# Designing a minibinder against a Sneathiella acyl-CoA thioesterase

A lone glutamate stands out from a largely nonpolar patch on the acyl-CoA thioesterase of Sneathiella sp. Its helix and the neighboring strands and loops form the target site for a helical minibinder of 63 residues.

Target sequence: MTLQAAPTGEISFFELVLPEQTNHYGTLYGANALEMLGKAAFICASRYVRRAVVMARSEAVDFVAPIKLGSLLEMKAFIITTGRSSLTVEVNAVSETLSDGVRITAIRGRFIMVAVDANGQPRPLPQDNSEIVIKKEKEINETA

Starting binder: DEEKFFKKSLKKIKKYLKKGDFEKAYKVYQKVKEFLKENGVNPFSQKYFFRAFNLLMFYLFNQ

Backbone model:
């Protein structure tokens, strides 16, 4: 039996911050944070379009608060806009202290992703998601 | 010179990926990441980091 993931424009990732990810002050290295955000954006875009995607550009990642060793890092990635070949993914990272559940918004970033062919050239986003949205809108209008 | 290091690293990553040698390309990427750990992150270095990361992800998706 073969399963297919449901279409979605949002994903969440959870990581526990470990010593090898932190500097000697016990806070997550910026480079590790960038990698985690990049992975989140890539996975979010890839699952949405089911085509090869590349990060065409990123807006400067905003490091709002330090992320401490032993914290739960919750990253939410979601599609905020789409174009012909492109989509913008926003990633928000929240740090949570496991012992008391205190949450702090720690990192915010936006990534422009482009669907590409095997040669790395831009290609249109798949029509299946557009067709699903159009069918829902048409059904709503016909019943109103 | 940070810019020279990043450009040389990207060139090496591209070279190894063209040969299909992901392991060596990944090691160069890890050196870029280590450079950022040692020198801190700023808007300039973020751009080069994501360029290096993107090269790896494109290769992996097309396997």
């Amino acid at each position: 039996m073969t399963l297919q993931a449901a279409p979605t424009g949002e994903i969440s990732f959870f990581e526990l911050v470990l010593p090898e990810q932190t500097n000697h002050y016990g806070t997550l290295y910026g480079a590790n944070a960038l990698e985690m955000l990049g992975k989140a954006a890539f996975i979010c875009a890839s699952r949405y379009v089911r085509r090869a995607v590349v990060m065409a550009r990123s807006e400067a990642v905003d490091f709002v608060a330090p992320i401490k060793l032993g914290s739960l890092l919750e990253m939410k990635a979601f599609i905020i806009t789409t174009g012909r070949s492109s989509l913008t993914v926003e990633v928000n990272a929240v740090s949570e202290t496991l012992s008391d559940g205190v949450r702090i918004t720690a990192i915010r970033g936006r990534f422009i992703m482009v669907a590409v062919d095997a040669n790395g050239q831009p290609r249109p986003l798949p029509q299946d998601n557009s067709e699903i949205v159009i069918k829902k809108e048409k059904e709503i209008n016909e019943t109103a | 010179d940070e810019e020279k290091f990043f450009k040389k690293s990207l060139k090496k990553i591209k070279k190894y990926l063209k040969k299909g040698d992901f392991e060596k390309a990944y090691k160069v990427y890890q050196k870029v990441k280590e450079f950022l750990k040692e020198n801190g992150v700023n808007p300039f270095s973020q751009k080069y980091f994501f360029r290096a990361f993107n090269l790896l992800m494109f290769y992996l998706f097309n396997q």

Each trial applies one or more changes to the running best, which begins as the starting binder. All structures and binding effects here are computed rather than measured, so they may be mistaken.

## Trial 1: V41W

V41W ranks worse than the starting design. From the binder loop between helices 2 and 3, tryptophan meets the target's G30 and L34 just as valine does, but binder K33 loses touch with target N32. The bulky ring may disturb the fit nearby.

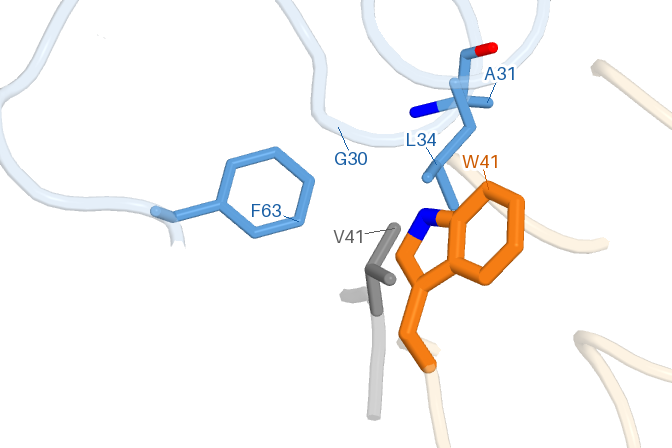
V41W beside target G30, A31, L34 and F63, with the old side chain in gray, the new in orange and target residues in blue. These views use one predicted model apiece and draw its polar contacts as dashes; only those that persist from model to model count as bonds in the text.

## Trial 2: F53L

F53L is predicted to bind more tightly and becomes the running best. This helix 3 position lies against the target's G38 and K39 before and after. Binder F50 now also reaches target G38, and binder M57 reaches target K39. Glycine leaves the target backbone exposed, and the smaller leucine may let its neighbors settle closer there.

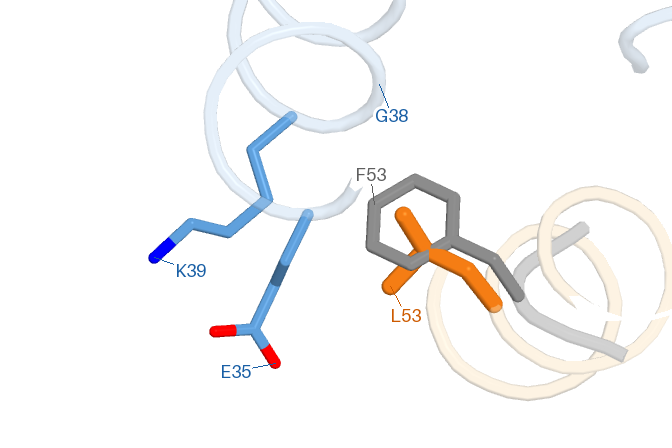
F53L facing target E35, G38 and K39.

## Trial 3: F50M

The predicted effect of F50M is neutral, so phenylalanine stays. Its ring extends from helix 3 among the target's L34, G38, M55, S58, V61 and F111. Methionine gives up S58 and V61 but keeps the rest, suggesting that a flexible nonpolar chain fills enough of this pocket.

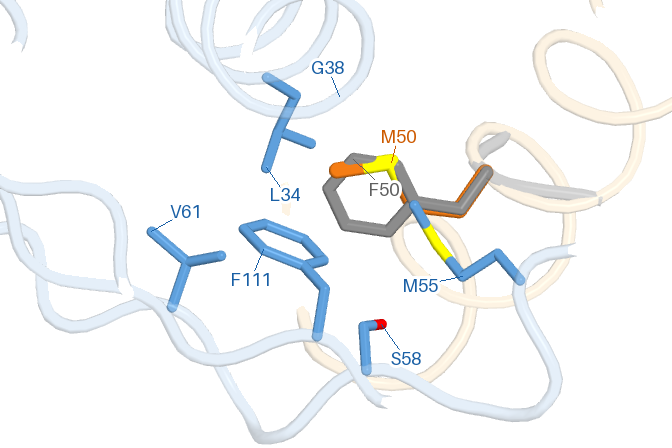
F50M among target L34, M55, S58, V61 and F111.

## Trial 4: Q46H+L53Y+M57F

Q46H+L53Y+M57F ranks far worse. In the running best, these helix 3 positions touch target L34, V61, G38, K39 and F42. The variant cannot be placed reliably on the target, so its contacts are unknown. Three new rings might crowd the interface, but no single change can be blamed.

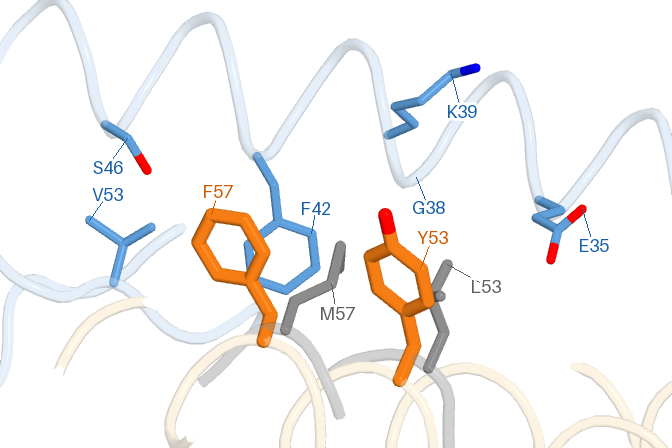
L53Y and M57F near target E35, G38, K39 and F42.

## Trial 5: V41T

Predicted affinity is higher with V41T, which joins F53L in the running best. Threonine resembles valine in shape and touches the same target residues, G30 and L34. Its hydroxyl may suit a partly exposed loop, though the contacts do not explain the gain.

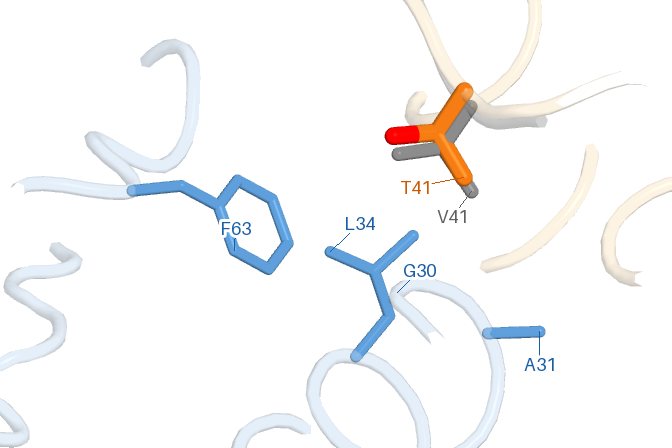
V41T next to target G30, A31, L34 and F63.

## Trial 6: Q46N

Q46N is predicted to be strongly deleterious. Glutamine, early in helix 3, rests against target L34 and V61 and hydrogen bonds to the V61 backbone. Asparagine carries the same amide on a shorter stem and makes no lasting contact, probably for lack of reach. The surroundings shift too, with binder P43 replacing binder L36 and T41 against target A31 and G30.

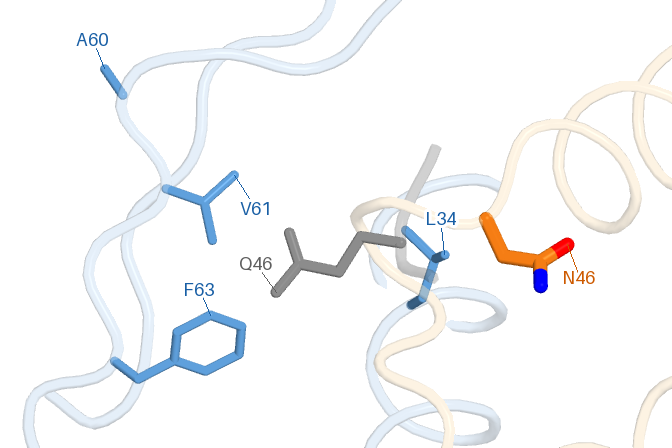
Q46N with target L34, A60, V61 and F63.

## Trial 7: F50L

F50L ranks about the same and is not kept. Of the target residues surrounding phenylalanine, leucine retains only F111. The contacts do not show why so much can be lost without a penalty, although the side chain does remain hydrophobic.

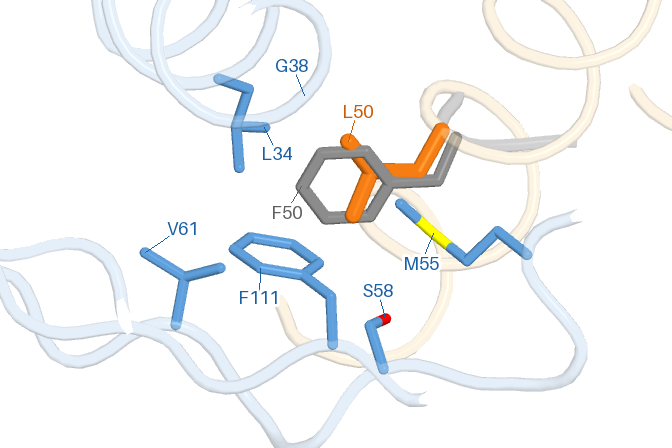
F50L amid target L34, M55, V61 and F111.

## Trial 8: T41A+N54F+M57L

T41A+N54F+M57L leaves predicted affinity about level, and the running best stands. At binder position 54, phenylalanine extends asparagine's contact with target M55 to G38, F42, F111 and M113. Meanwhile, binder A41 only grazes target L34 and F63, and binder L57 preserves the contacts with target K39 and F42. Gains and losses may cancel.

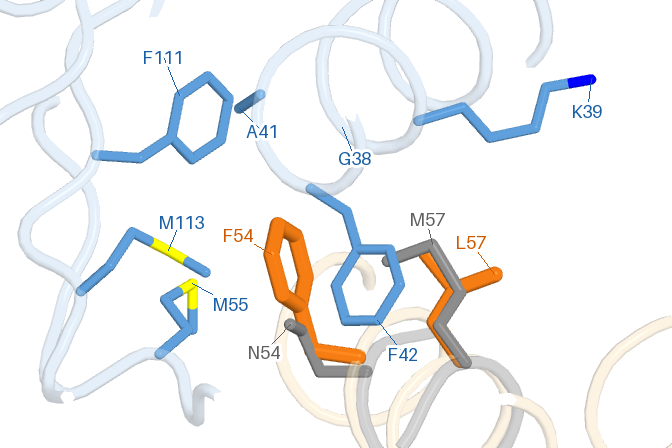
N54F and M57L by target K39, F42, M55, F111 and M113.

## Trial 9: F58H

F58H is predicted to be neutral and is set aside. Late in helix 3, phenylalanine covers the target's A52, V54 and V116, whereas the smaller, more polar histidine meets just V54. Full coverage of this patch appears optional.

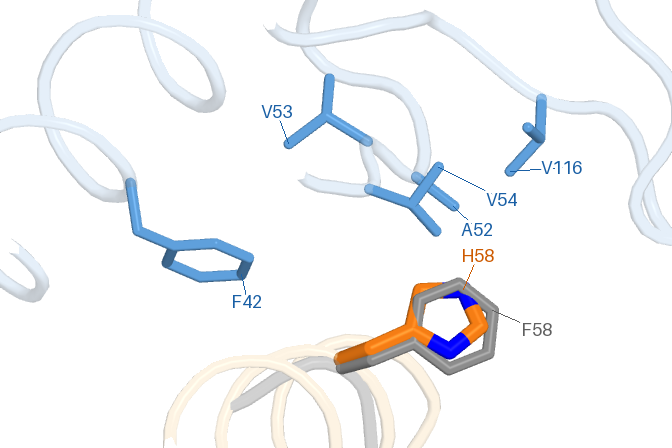
F58H alongside target A52, V53, V54 and V116.

## Trial 10: K37R+Q46R+F49M

With K37R+Q46R+F49M, the design is predicted to bind more weakly. Binder R37 adds a hydrogen bond to target N32, R46 keeps the one to the target's V61 backbone, and M49 still meets target L34 and E35. However, binder K33 loses target N32 and binder F50 loses target V61. These losses may outweigh the new bond, but the changes cannot be judged separately.

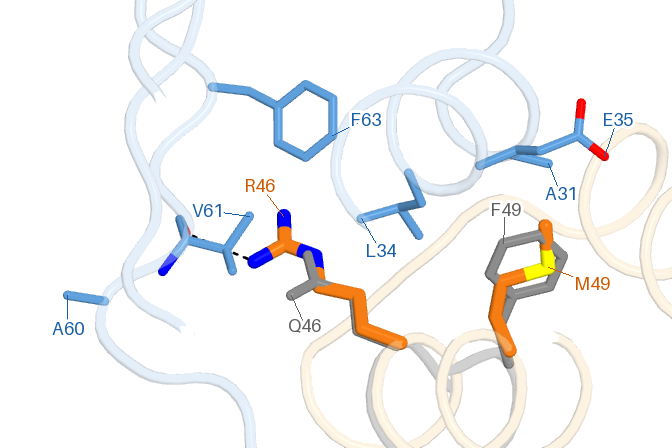
Q46R and F49M near target L34, E35, V61 and F63.

## Trial 11: L36V+F50N+F61W

The predicted effect of L36V+F50N+F61W is strongly negative. Binder position 36 still touches target A31, while tryptophan at 61 trades the target's F42 and S46 for R50. Asparagine at 50 touches target M55 and hydrogen bonds to S58 but abandons the rest of the pocket. A polar amide in this greasy space is a plausible cause, though the other changes may contribute.

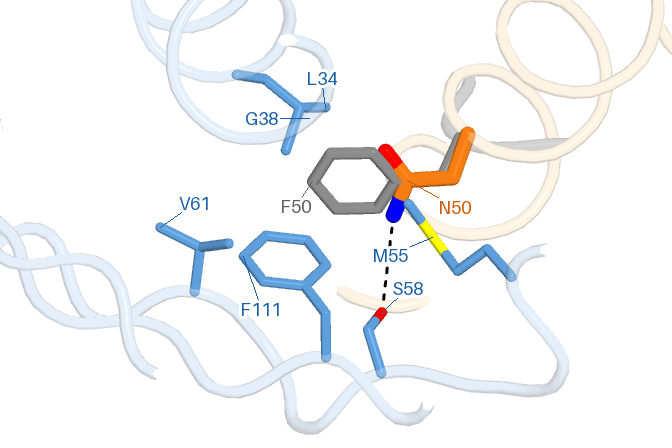
F50N among target L34, M55, S58 and F111.

## Trial 12: D1S+N54S+F61A

D1S+N54S+F61A ranks better, and all three changes enter the running best. Serine at binder position 54 hydrogen bonds to the backbone of target M55, a residue that asparagine merely leans against in the previous best. Alanine at 61 keeps target F42 while releasing S46, R51 and A52. Binder position 1 has no stable contact either way. Smaller side chains may help helix 3 seat itself, as binder M57 now reaches target G38, but the credit belongs to the set.

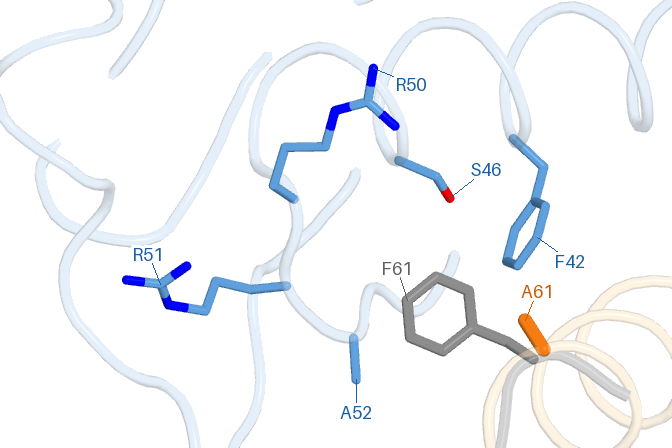
F61A beside target F42, S46, R51 and A52.

## Trial 13: F50L

Applied to the new running best, F50L is again predicted to be neutral and is not adopted. Leucine touches target L34 and F111 but misses M55, S58 and V61. This supports the idea that the pocket does not require an aromatic ring.

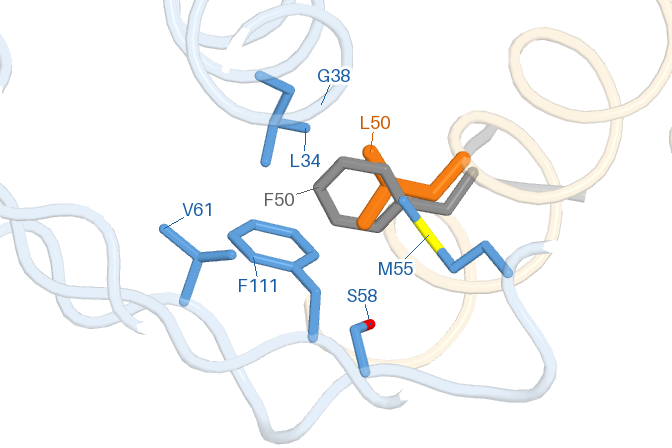
F50L with target L34, M55, S58, V61 and F111.

## Trial 14: K31E

K31E makes no clear difference to the ranking, so lysine remains. Neither side chain at this helix 2 position holds a contact with the target, which probably explains why even a charge reversal is tolerated.

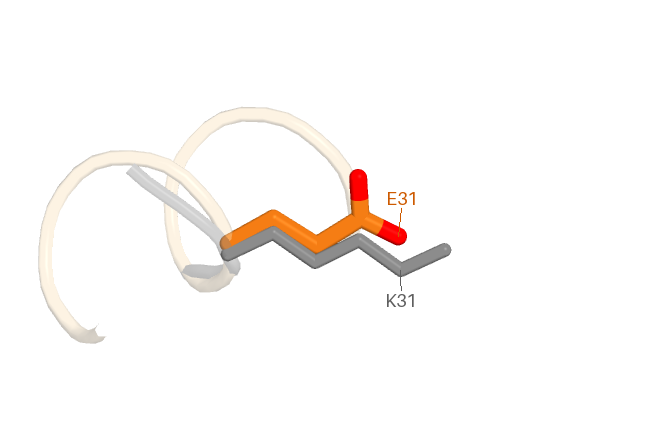
K31E, with no target residue near enough to show.

## Trial 15: E34Q+F50L+F58H

Predicted affinity is about unchanged by E34Q+F50L+F58H, and none of it is carried forward. Binder position 34 stays off the interface. Binder L50 retains only target L34 and F111, H58 retains only target V54, and Q46 no longer nestles against target V61. Both phenylalanines can apparently be replaced together, despite the sparser packing.

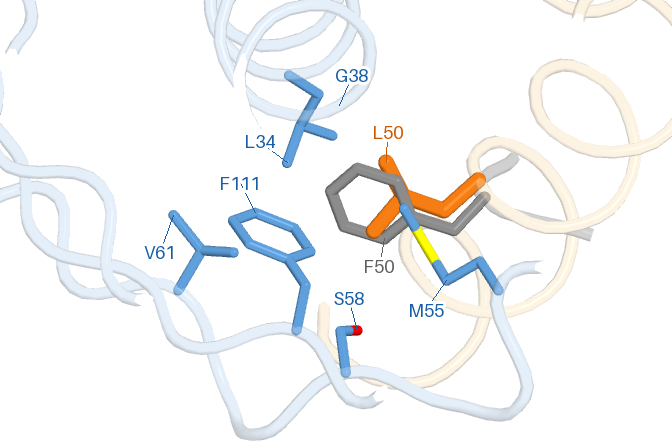
F50L surrounded by target L34, M55, V61 and F111.

## Trial 16: Y29R

Y29R is predicted to bind far more weakly. The binder's tyrosine on helix 2 hydrogen bonds to target E35, the site's lone glutamate. Arginine forms a salt bridge with it instead, while binder M57 loses target G38. These contacts do not readily explain so large a drop. Binder K33 already pairs with that glutamate, so another positive charge may add little while being costly to pull out of water.

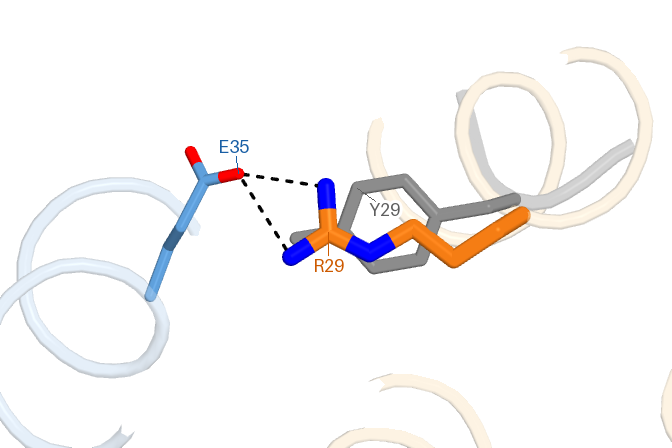
Y29R opposite target E35.

## Trial 17: T41V+P43K+S54N

T41V+P43K+S54N ranks level with the running best, which stays. Binder V41 adds target F63 to its contacts, K43 touches target A60 as proline does, and N54 rests on target M55 without serine's backbone bond. Since threonine outranks valine in trial 5, effects may offset each other here or depend on context.

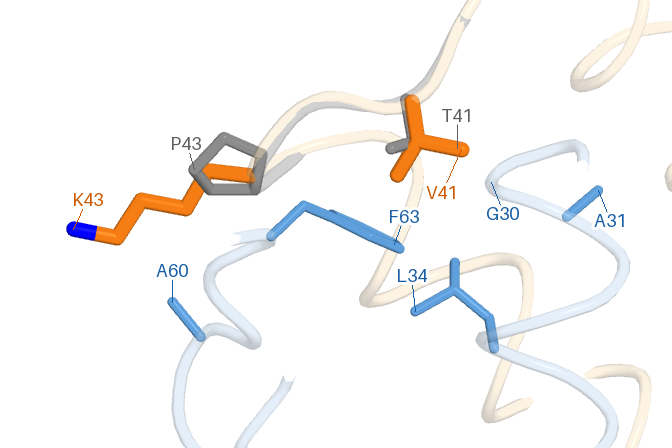
T41V and P43K near target G30, L34, A60 and F63.

## Trial 18: K18A

For K18A the predicted effect is neutral, and the change is dropped. Neither lysine nor alanine engages the target from this spot on helix 1, so shortening the side chain likely costs the interface nothing.

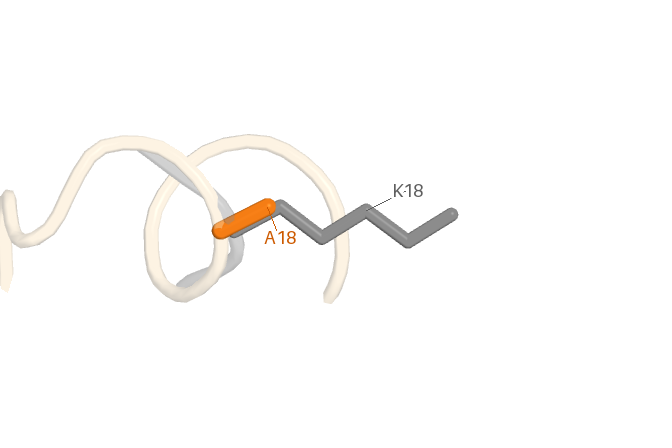
K18A, with no target residue within drawing range.

## The final design

The overall best comes from trial 12 and carries D1S+V41T+F53L+N54S+F61A. It ranks far better than the start, and its interface is modelled with confidence.

Final binder: SEEKFFKKSLKKIKKYLKKGDFEKAYKVYQKVKEFLKENGTNPFSQKYFFRALSLLMFYLANQ

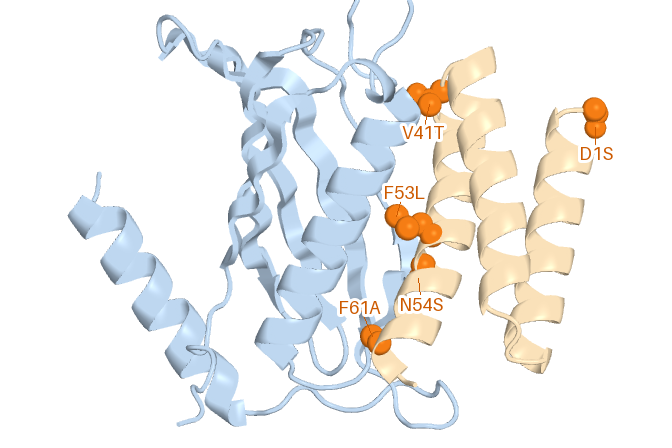
The final complex, with the target in pale blue, the binder in pale orange and side chains that differ from the start as orange spheres.

## What this target wants from a binder

The predictions favor a helix with a hydrophobic face. Binder F49 and F50 cover the area around target L34, binder L53 and M57 lie over target G38, and binder F58 meets target V54. Position 50 accepts phenylalanine, methionine or leucine, and position 58 tolerates histidine. Modest size does well elsewhere on the binder: leucine at 53, threonine at 41 and, as part of a combined change, serine at 54 and alanine at 61.

Around that face, the favored polar contacts are specific. Binder Q46 and S54 hydrogen bond to the target backbone at V61 and M55, while binder Y29 and K33 engage target E35.

The predictions argue against shortening binder Q46 to asparagine, replacing binder Y29 with arginine, or placing tryptophan at 41. With less certainty, because the changes come in groups, they also disfavor a polar amide at 50 and several added rings along helix 3.